A nanobody aimed at this target had to cover a small greasy patch set among charged and polar groups. The target was the ribbon-helix-helix protein CopG domain-containing protein from unclassified Clostridium; proteins of this fold commonly bind DNA. At the site, target residues Ile57, Val59, Leu91 and Met95 offered hydrophobic surface, and Tyr89 offered an aromatic ring. Around them lay Glu58, Glu61, Arg63 and Lys88, along with stretches of backbone able to form hydrogen bonds. A binder therefore needed nonpolar side chains for the patch and polar groups for its rim.

Structures and binding outcomes alike were computed from models of the two proteins together; none was measured.

Target sequence: MAYSDKIYKKEKLISRTFYIDEKLYLELERLSKEVYEASISKLMNVAIEELVEKEKIEVYENRNRTCVTRSILIRESLLKGLSELKIKYGLSISMLVNIAVKNEIMEEQK

Starting nanobody sequence: QVQLQESGGGLVQPGGSLRLSCAASGTTDAGLVAGWYRQAPGKERELVASIFSNGNTNYAESVEGRFTISRDNVKNTLYLQMNSLKPEDTAMYYCRDFRYQSWGQGTQVTVSS

The predicted pose of the binder on its target:
Amino acid sequence: MAYSDKIYKKEKLISRTFYIDEKLYLELERLSKEVYEASISKLMNVAIEELVEKEKIEVYENRNRTCVTRSILIRESLLKGLSELKIKYGLSISMLVNIAVKNEIMEEQK
Amino acid sequence: QVQLQESGGGLVQPGGSLRLSCAASGTTDAGLVAGWYRQAPGKERELVASIFSNGNTNYAESVEGRFTISRDNVKNTLYLQMNSLKPEDTAMYYCRDFRYQSWGQGTQVTVSS
Repeated sequence: MAYSDKIYKKEKLISRTFYIDEKLYLELERLSKEVYEASISKLMNVAIEELVEKEKIEVYENRNRTCVTRSILIRESLLKGLSELKIKYGLSISMLVNIAVKNEIMEEQK
Repeated sequence: QVQLQESGGGLVQPGGSLRLSCAASGTTDAGLVAGWYRQAPGKERELVASIFSNGNTNYAESVEGRFTISRDNVKNTLYLQMNSLKPEDTAMYYCRDFRYQSWGQGTQVTVSS
């Protein structure tokens, strides 16, 4: 781990609990262990960063889906970005997080 | 805590128009953040159109240019103006409130000669 990379990543990490679509979470676990060898939190931070930057807001159909409750270490700047999107679009933070994760999973399947 | 009631469905000929309404009751404070979905027999329910707090709208590719979502925040009513209807648009149409995760009971649209 390069020292300069960690200095740029000194941003405070905040623990936050989200309701995550169980099917999406299972795919994150697979990607975490089998594809990227990276923590769930790291993958979610990447997904959330992409959503904050691109604002690709597609409210997917989630009727009949079970959610799981998970605590994630999230960069403070990304949590602020999610809060701004919540105000702008009127969607809950958990819904935005699920949209972000779904967007990244769909990109992996291309 | 938010109740949704769709109306305006019916039988219409190809090329015709319909306007669906979705009346919201219960708690309403910042205007509707909501969308229209449809489900044809034997198919999965799909998002047709959505409208967000900032007024931005999204449409499914199959309806873009033909359907228009709008809302009246005074009446707490969501609308879907459907023009140039095709037999493929035949489905049960549902409104959904994204903030309170409420669904309406649906209104049937049938496009047939």

Residues were numbered sequentially along each chain, not by an antibody scheme. The starting nanobody served as the first parent sequence. In its model, Phe52 and Phe98 covered the hydrophobic patch, Ser53 and Asn54 bonded along the target's 88–90 stretch, and Tyr37, Arg45 and Arg96 faced the polar loop at 61–63.

### Mutant 1: p.Arg96Ile

With the change p.Arg96Ile in the third binding loop (CDR3), computed binding went down, and the parent sequence was kept. The nanobody's Arg96 had formed a hydrogen bond with target Asn62. Ile96 rested against target Glu61 instead. Elsewhere, the nanobody's Arg45 gained a salt bridge with Glu61, while its Phe98 lost contact with target Leu91. A likely reason for the decline is that isoleucine's side chain cannot hydrogen-bond, leaving a polar part of the target unsatisfied.

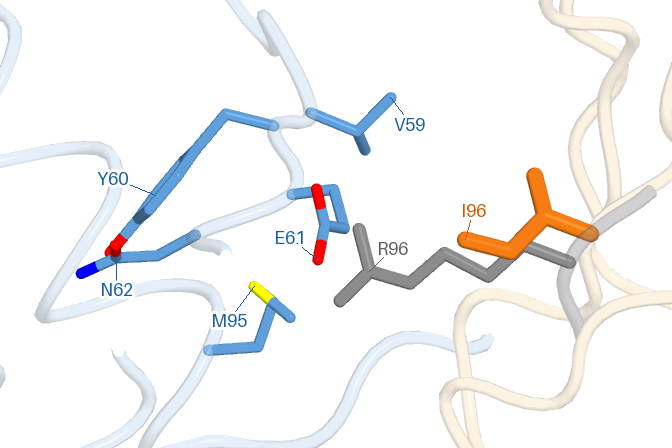
Close-up of p.Arg96Ile, with the old side chain in gray, the new one in orange and target residues, including Glu61 and Asn62, in blue. The close-ups each come from a single predicted structure, whose polar contacts are dashed; only those that persist from model to model count as bonds in the text.

### Mutant 2: p.Asn54Val, p.Arg96His and p.Phe98Val

The combination of p.Asn54Val, p.Arg96His and p.Phe98Val sent computed binding down sharply, so the parent sequence stood. In that parent, Asn54 in CDR2 bonded backbone to backbone with target Lys88, Arg96 held target Asn62, and Phe98 covered target Val59 and Leu91. The mutant's placement could not be modeled reliably, so its replacement contacts are unknown. Valine offers less surface than phenylalanine, which may have contributed, but the three changes were not separated.

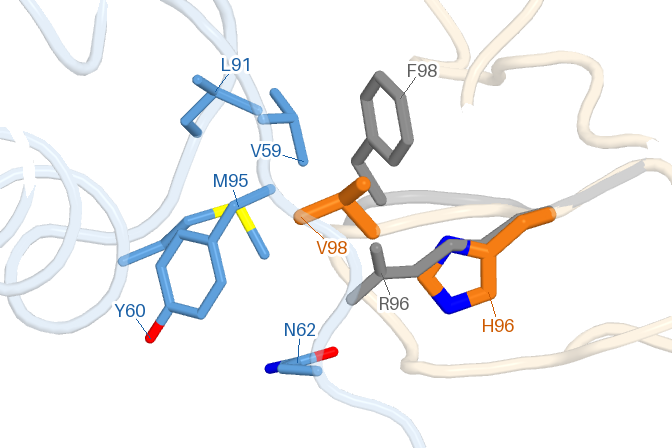
Close-up of p.Phe98Val and p.Arg96His laid onto the earlier design's pose, near target Val59, Asn62 and Leu91.

### Mutant 3: p.Phe98Trp

The single change p.Phe98Trp caused a large drop in computed binding, and the parent sequence was unchanged. Phe98, in CDR3, had lain against target Val59 and Leu91. Tryptophan is also aromatic and hydrophobic, yet the model found no dependable arrangement for it. Its greater bulk is the probable difficulty, suggesting that this spot has limited room.

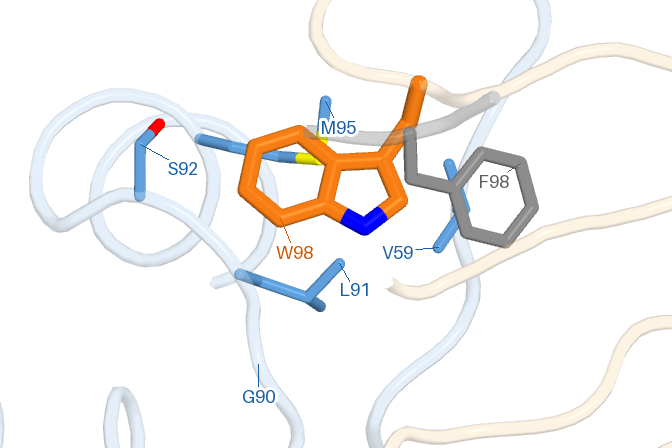
Close-up of p.Phe98Trp laid onto the earlier design's pose, with target Val59, Leu91 and Met95 among the residues drawn.

### Mutant 4: p.Phe52Leu, p.Ser53Ile and p.Asn56His

For p.Phe52Leu, p.Ser53Ile and p.Asn56His together, all in CDR2, computed binding fell a long way; the parent sequence remained in use. Phe52 had spanned target Ile57, Val59, Tyr89 and Leu91. The side chain of Ser53 had bonded to the backbone of target Tyr89 and Gly90, while Asn56 made only marginal contact with Tyr89. No trustworthy pose emerged for the mutant. Isoleucine cannot replace serine's side-chain hydrogen bonds, a plausible cost, although the combination does not show which change did the harm.

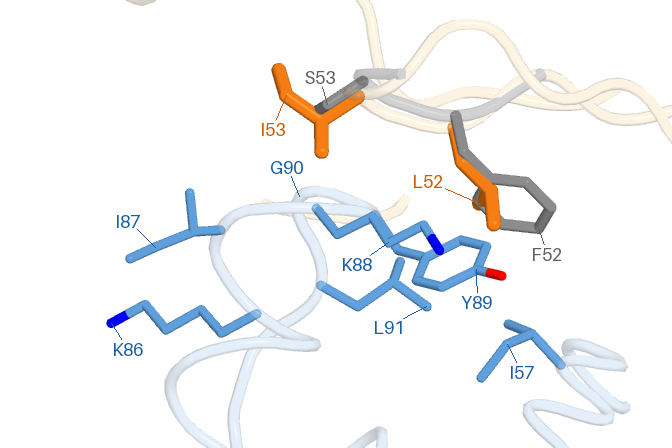
Close-up of p.Phe52Leu and p.Ser53Ile laid onto the earlier design's pose, near target Ile57, Tyr89, Gly90 and Leu91.

### Mutant 5: p.Phe98Ala

Changing only CDR3 residue 98, p.Phe98Ala took computed binding far down. The parent sequence kept its phenylalanine, which covered target Val59 and Leu91. The alanine version had no well-defined placement on the target. Alanine is nonpolar but very small, so the loss of hydrophobic surface probably explains much of the result.

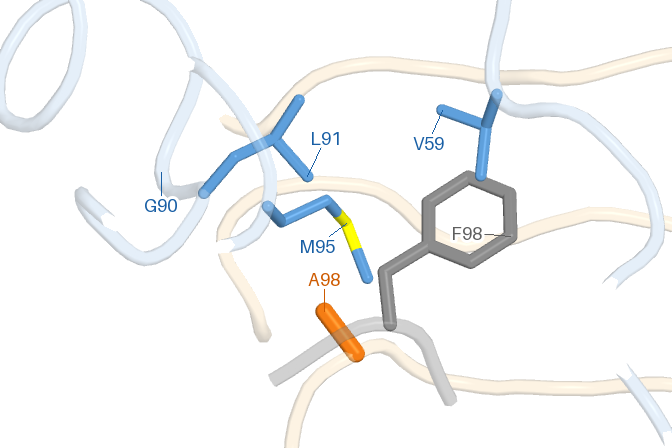
Close-up of p.Phe98Ala laid onto the earlier design's pose, with target Val59, Leu91 and Met95 among the residues drawn.

### Mutant 6: p.Phe52Lys

A steep fall in computed binding followed p.Phe52Lys, and the parent sequence was retained. Phe52 sat in CDR2 across target Ile57, Val59, Tyr89 and Leu91. With lysine there, the modeled complex was too uncertain to yield new contacts. A positive charge is poorly suited to such a largely nonpolar setting, which is the likely problem.

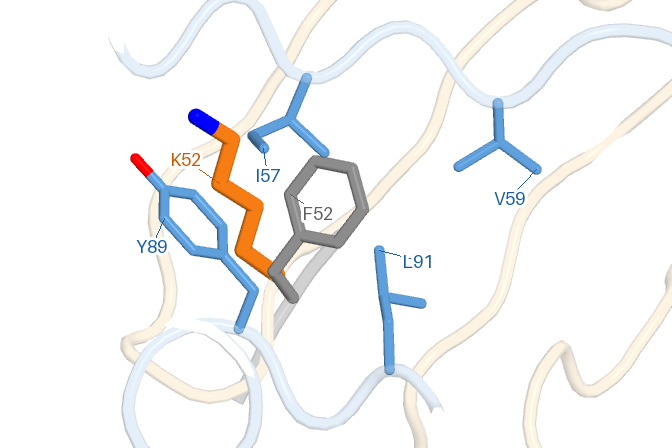
Close-up of p.Phe52Lys laid onto the earlier design's pose, beside target Ile57, Val59, Tyr89 and Leu91.

### Mutant 7: p.Phe52Glu, p.Ser53Gln and p.Arg96Tyr

Together, p.Phe52Glu, p.Ser53Gln and p.Arg96Tyr drove computed binding down by a wide margin. The parent sequence still carried Phe52 on the hydrophobic patch, Ser53 bonded to target Tyr89 and Gly90, and Arg96 bonded to target Asn62. The model could not settle on a placement for the mutant. Glutamate's negative charge probably fits the patch badly, but the separate effects of Gln53 and Tyr96 cannot be judged here.

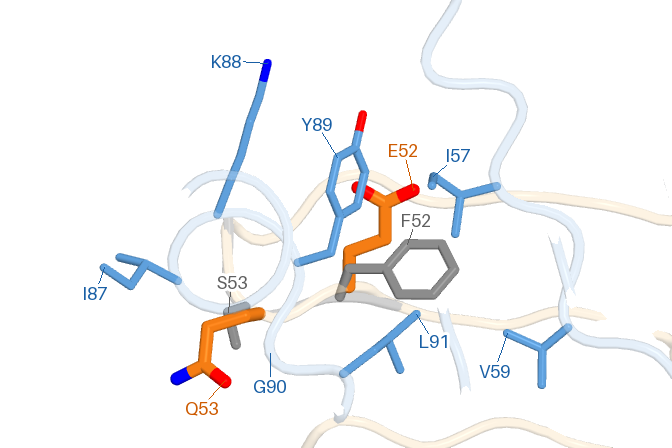
Close-up of p.Phe52Glu and p.Ser53Gln laid onto the earlier design's pose, with target Ile57, Val59, Tyr89 and Gly90 among the residues drawn.

### Mutant 8: p.Phe52Ile

Computed binding dropped heavily with p.Phe52Ile alone, leaving the parent sequence as it was. The original phenylalanine touched target Ile57, Val59, Tyr89 and Leu91; no confident set of contacts was available for isoleucine. Because isoleucine is itself hydrophobic, greasiness alone did not appear sufficient at this position. The missing aromatic ring is a reasonable, though unproven, explanation.

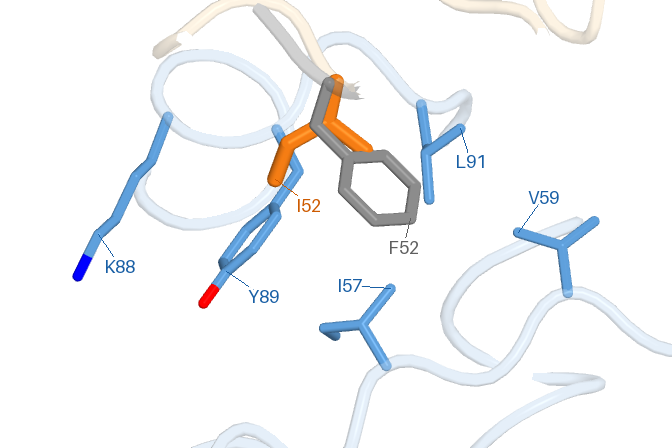
Close-up of p.Phe52Ile laid onto the earlier design's pose, with target Ile57, Val59, Tyr89 and Leu91 among the residues drawn.

### Mutant 9: p.Val33Leu, p.Phe98Lys and p.Gln101Pro

The changes p.Val33Leu, p.Phe98Lys and p.Gln101Pro, made together, brought computed binding down severely, and the parent sequence was not replaced. Val33, in CDR1, had touched target Gly90. In CDR3, Phe98 had covered target Val59 and Leu91, and Gln101 had only grazed target Met95. The mutant's interface was left unresolved. Placing charged lysine against hydrophobic residues was probably unfavorable, but the other changes may also have mattered.

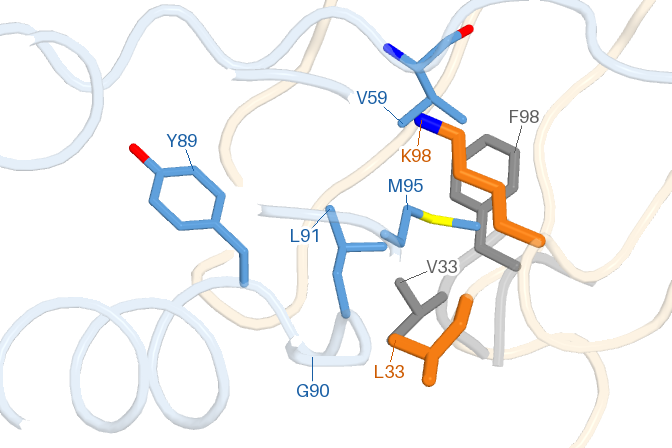
Close-up of p.Phe98Lys and p.Val33Leu laid onto the earlier design's pose, near target Val59, Gly90 and Leu91.

### Mutant 10: p.Gln101Trp

The lone change p.Gln101Trp lowered computed binding greatly; the parent sequence continued with glutamine. Gln101 lay near the end of CDR3 and made little contact with target Met95. Tryptophan is much larger and more hydrophobic, but no reliable pose showed where it would go. The parent's slight contact does not explain so large a loss.

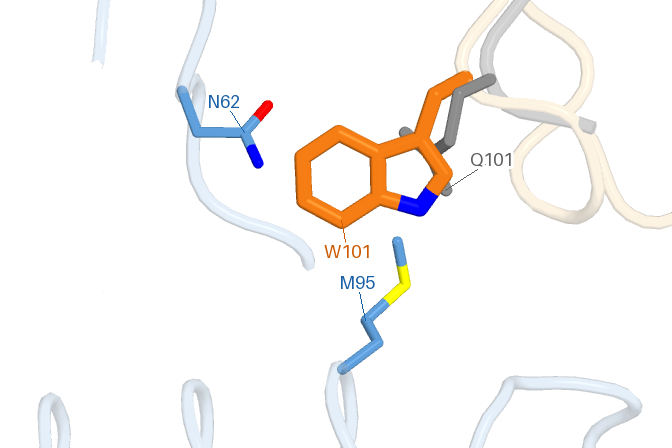
Close-up of p.Gln101Trp laid onto the earlier design's pose, with target Asn62 and Met95.

### Mutant 11: p.Gln101Leu

At the same position, p.Gln101Leu also produced a large decrease in computed binding, and the parent sequence was kept. Leucine is closer in size to glutamine than tryptophan is, but lacks its polar amide. Again, the mutant could not be placed with confidence. Glutamine's faint contact with target Met95 gave no clear reason for the sensitivity of this site.

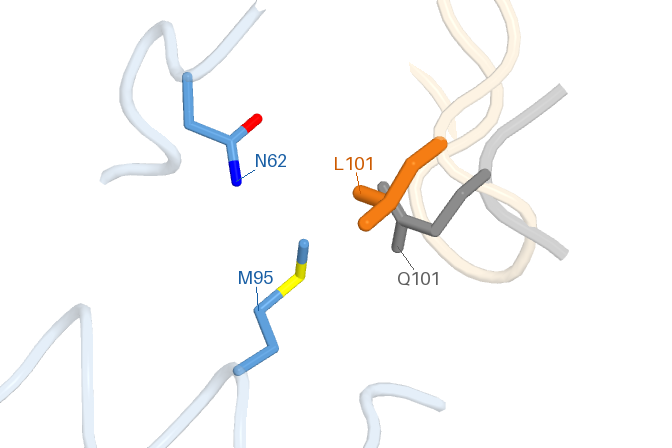
Close-up of p.Gln101Leu, with target Asn62 and Met95.

### Mutant 12: p.Ser53Asn

Computed binding went up with p.Ser53Asn, and this mutant became the new parent sequence. Ser53, in CDR2, had used its side chain to bond to the backbone of target Tyr89 and Gly90. The side chain of Asn53 bonded instead to the backbone of target Ile87, and the residue rested against both Tyr89 and Gly90. The backbone-to-backbone bond with Tyr89 was preserved. Asparagine's longer polar side chain may suit this stretch of exposed backbone better than serine's.

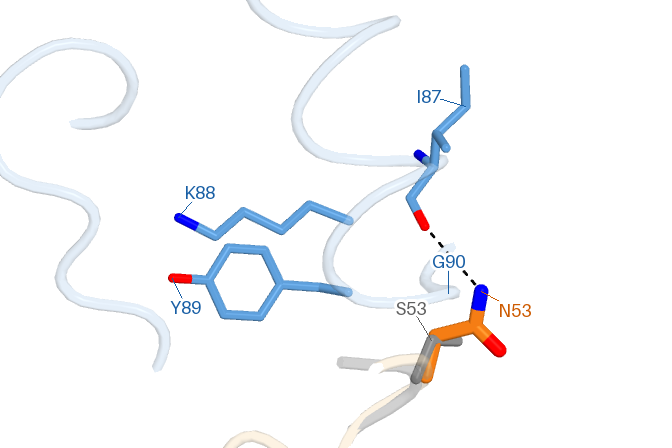
Close-up of p.Ser53Asn, with target Ile87, Lys88, Tyr89 and Gly90.

### Mutant 13: p.Val33Ala

Made on the Asn53 parent, p.Val33Ala moved computed binding down, so the parent sequence retained Val33. Both valine and alanine touched target Gly90. Around the alanine, the nanobody's Leu47 gained contact with target Val59, and its Phe98 reached target Met95. Against that, the side chain of Tyr37 lost its hydrogen bond to the backbone of Val59, and that of Asn53 lost its bond to the backbone of Ile87. Arg45 also lost contact with target Glu61. Alanine's smaller size may have weakened the local fit.

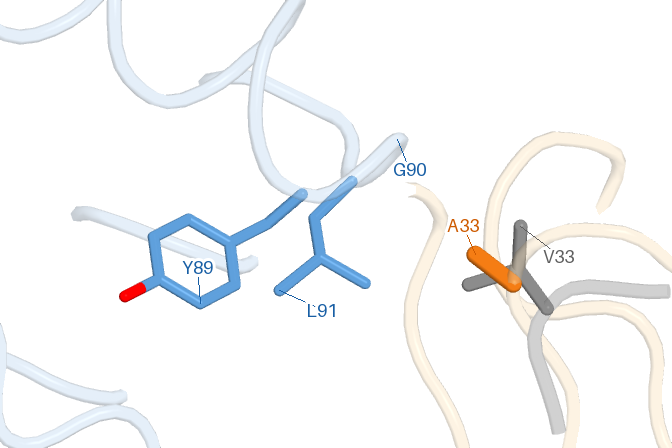
Close-up of p.Val33Ala, with target Tyr89, Gly90 and Leu91.

### Mutant 14: p.Gly31Leu, p.Phe52Leu and p.Phe98Tyr

With p.Gly31Leu, p.Phe52Leu and p.Phe98Tyr combined, computed binding went down drastically, and the parent sequence was left intact. Gly31, in CDR1, had no lasting contact with the target. Phe52 and Phe98 both covered hydrophobic target residues, including Val59 and Leu91. No mutant contacts could be assigned with confidence. Losing the ring at position 52 may have been costly, but this combination alone could not prove it.

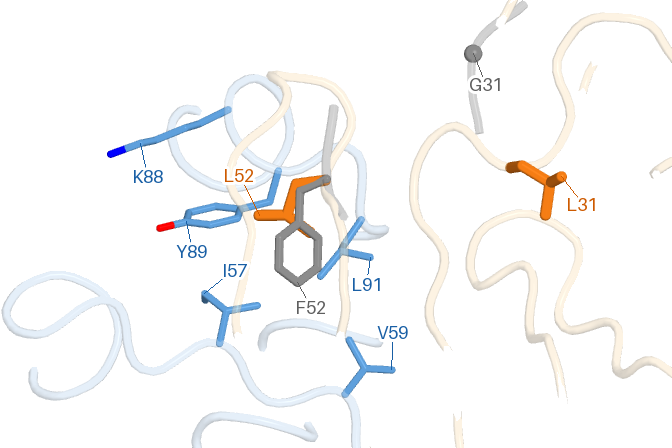
Close-up of p.Phe52Leu and p.Gly31Leu laid onto the earlier design's pose, with target Ile57, Val59, Tyr89 and Leu91 among the residues drawn.

### Mutant 15: p.Gly31Leu, p.Val33Ala and p.Phe98Tyr

The set p.Gly31Leu, p.Val33Ala and p.Phe98Tyr raised computed binding, and the resulting sequence became the parent, with Asn53 still in place. Leu31, like Gly31 before it, made no steady contact with the target. Ala33 kept the contact with target Gly90. Tyr98 remained on target Val59 and Leu91 and also touched Met95. Tyrosine keeps an aromatic ring, which plausibly helped it serve in phenylalanine's place. The gain belongs to the combination: p.Val33Ala alone had lowered computed binding, and neither other change was tested alone.

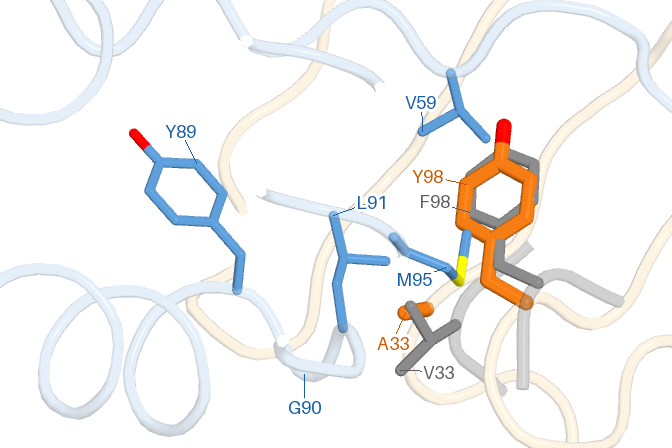
Close-up of p.Phe98Tyr and p.Val33Ala, with target Val59, Gly90, Leu91 and Met95 among the residues drawn.

### Mutant 16: p.Phe52Leu, p.Asn54Thr and p.Gln101Met

Combining p.Phe52Leu, p.Asn54Thr and p.Gln101Met pushed computed binding far down, and the parent sequence was retained. Here the model did show a new, shifted pose. Leu52 touched only target Tyr89, whereas Phe52 had also covered Ile57, Val59 and Leu91. Thr54 met Tyr89 and no longer made the backbone bond to target Lys88; Met101 touched target Ser92. The nanobody's Glu44 gained a salt bridge with target Arg63, but Tyr37 lost its contacts with Val59 and Glu61. Reduced hydrophobic coverage by the smaller Leu52 is a likely contributor, not a proven sole cause.

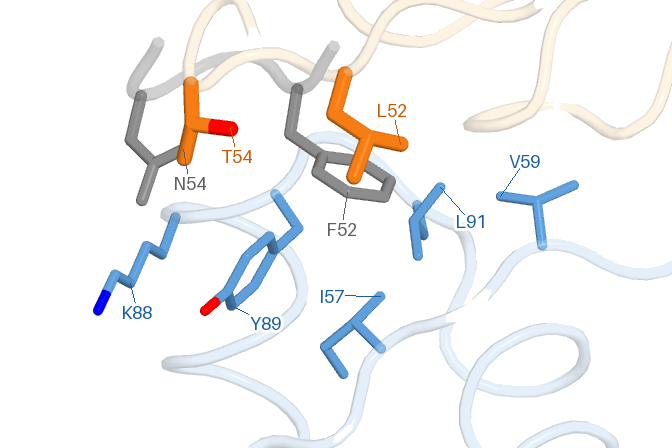
Close-up of p.Phe52Leu and p.Asn54Thr, with target Ile57, Val59, Lys88, Tyr89 and Leu91.

### Mutant 17: p.Asn54Ser, p.Asn58Phe and p.Tyr98Phe

The changes p.Asn54Ser, p.Asn58Phe and p.Tyr98Phe together cut computed binding deeply, so the parent sequence did not change. Asn54 had bonded through its backbone to target Lys88. The side chain of Asn58, also in CDR2, had bonded to the backbone of target Ile57, and Tyr98 had covered target Val59, Leu91 and Met95. The mutant lacked a dependable pose. Phenylalanine cannot supply the side-chain hydrogen bond made by Asn58, a possible reason for the loss, but no one change was isolated.

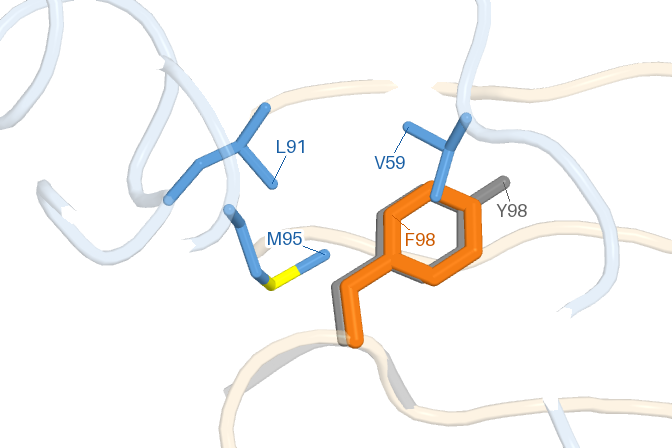
Close-up of p.Tyr98Phe laid onto the earlier design's pose, with target Val59, Leu91 and Met95.

### Mutant 18: p.Phe52Met

On its own, p.Phe52Met brought a large reduction in computed binding, and the parent sequence kept Phe52. That residue still covered target Ile57, Val59, Tyr89 and Leu91. Methionine is hydrophobic and fairly long, but its contacts could not be established. As with isoleucine, the absence of an aromatic ring is the likeliest simple explanation.

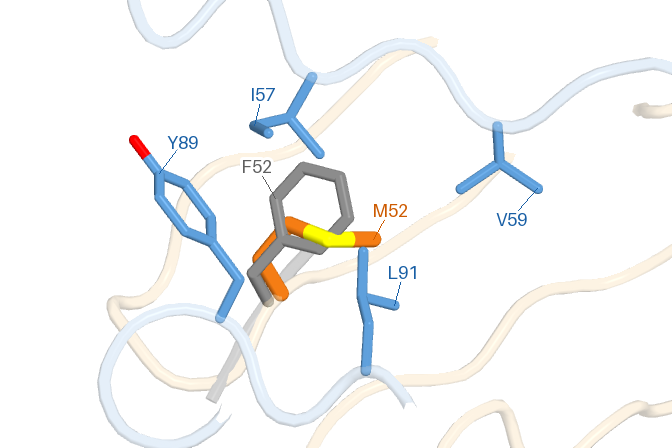
Close-up of p.Phe52Met, with target Ile57, Val59, Tyr89 and Leu91.

### Mutant 19: p.Ala33Leu, p.Asn54Asp and p.Tyr98Val

The combined changes p.Ala33Leu, p.Asn54Asp and p.Tyr98Val made computed binding go down markedly, and the parent sequence again stayed in place. Ala33 had touched target Gly90, Asn54 had bonded to target Lys88, and Tyr98 had covered target Val59, Leu91 and Met95. The model offered no secure view of the replacements. Valine's smaller, nonaromatic side chain may have left the patch poorly covered, though the effects of Leu33 and Asp54 remain entangled with it.

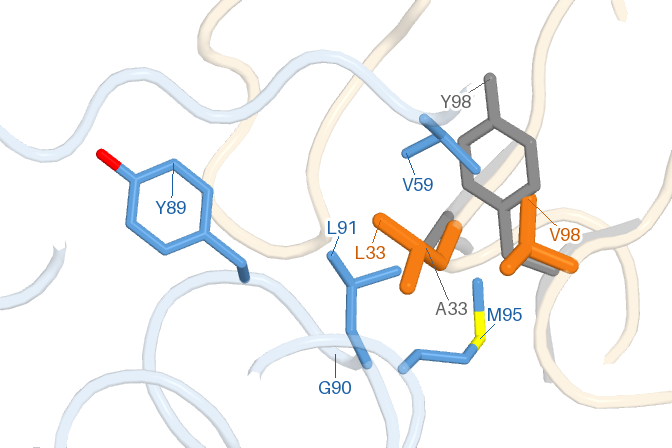
Close-up of p.Tyr98Val and p.Ala33Leu laid onto the earlier design's pose, with target Val59, Gly90, Leu91 and Met95 among the residues drawn.

### The final sequence and what the site favored

The best sequence overall was the parent established by mutant 15. It differed from the starting nanobody by p.Gly31Leu, p.Val33Ala, p.Ser53Asn and p.Phe98Tyr. Its computed binding was far higher than the starting design's, although confidence in the modeled interface was only moderate.

Final nanobody sequence: QVQLQESGGGLVQPGGSLRLSCAASGTTDALLAAGWYRQAPGKERELVASIFNNGNTNYAESVEGRFTISRDNVKNTLYLQMNSLKPEDTAMYYCRDYRYQSWGQGTQVTVSS

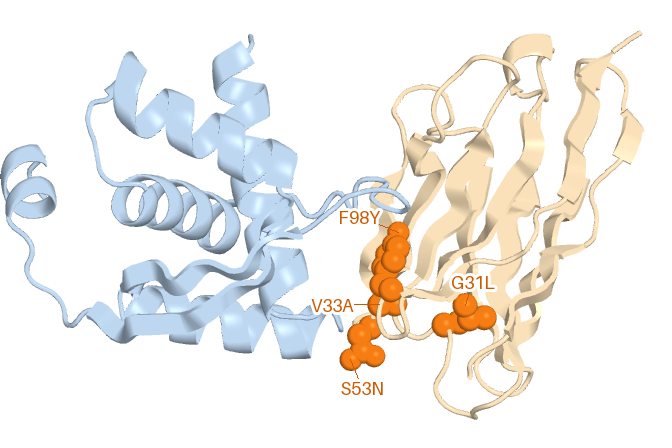
The whole final complex, with the target in pale blue, the nanobody in pale orange and the side chains that differ from the start as orange spheres.

The predictions favored keeping phenylalanine at nanobody position 52, where it covered target Ile57, Val59, Tyr89 and Leu91. Isoleucine, methionine and lysine each failed there as single changes, and mutants containing leucine or glutamate also fared much worse. At position 98, an aromatic side chain of moderate size looked best. Phenylalanine served the starting design and tyrosine the final one, while alanine and tryptophan were strongly unfavorable alone.

Around that hydrophobic center, polar groups mattered. Asparagine at position 53 was the clearest single improvement, with its side chain bonding to the backbone of target Ile87. Keeping Asn54 and Asn58 appeared prudent because they bonded to target Lys88 and Ile57, but their replacements were tested only in combinations. Arg96 was favored over isoleucine and, in the final model, bonded to Asn62 and the backbone of Tyr60. Evidence against histidine or tyrosine there was confounded by other changes.

Gln101 was best left alone: tryptophan and leucine each caused large predicted losses that the contacts did not explain. Position 33 needed a small side chain near target Gly90, but the choice depended on context. Alanine was worse than valine by itself, yet belonged to the successful combination with Leu31 and Tyr98. The benefit of Leu31 was likewise unresolved, since it made no steady contact. For this target, the predictions therefore favored aromatic coverage at 52 and 98, hydrogen-bonding side chains around it, and caution with charge or excess bulk at the center.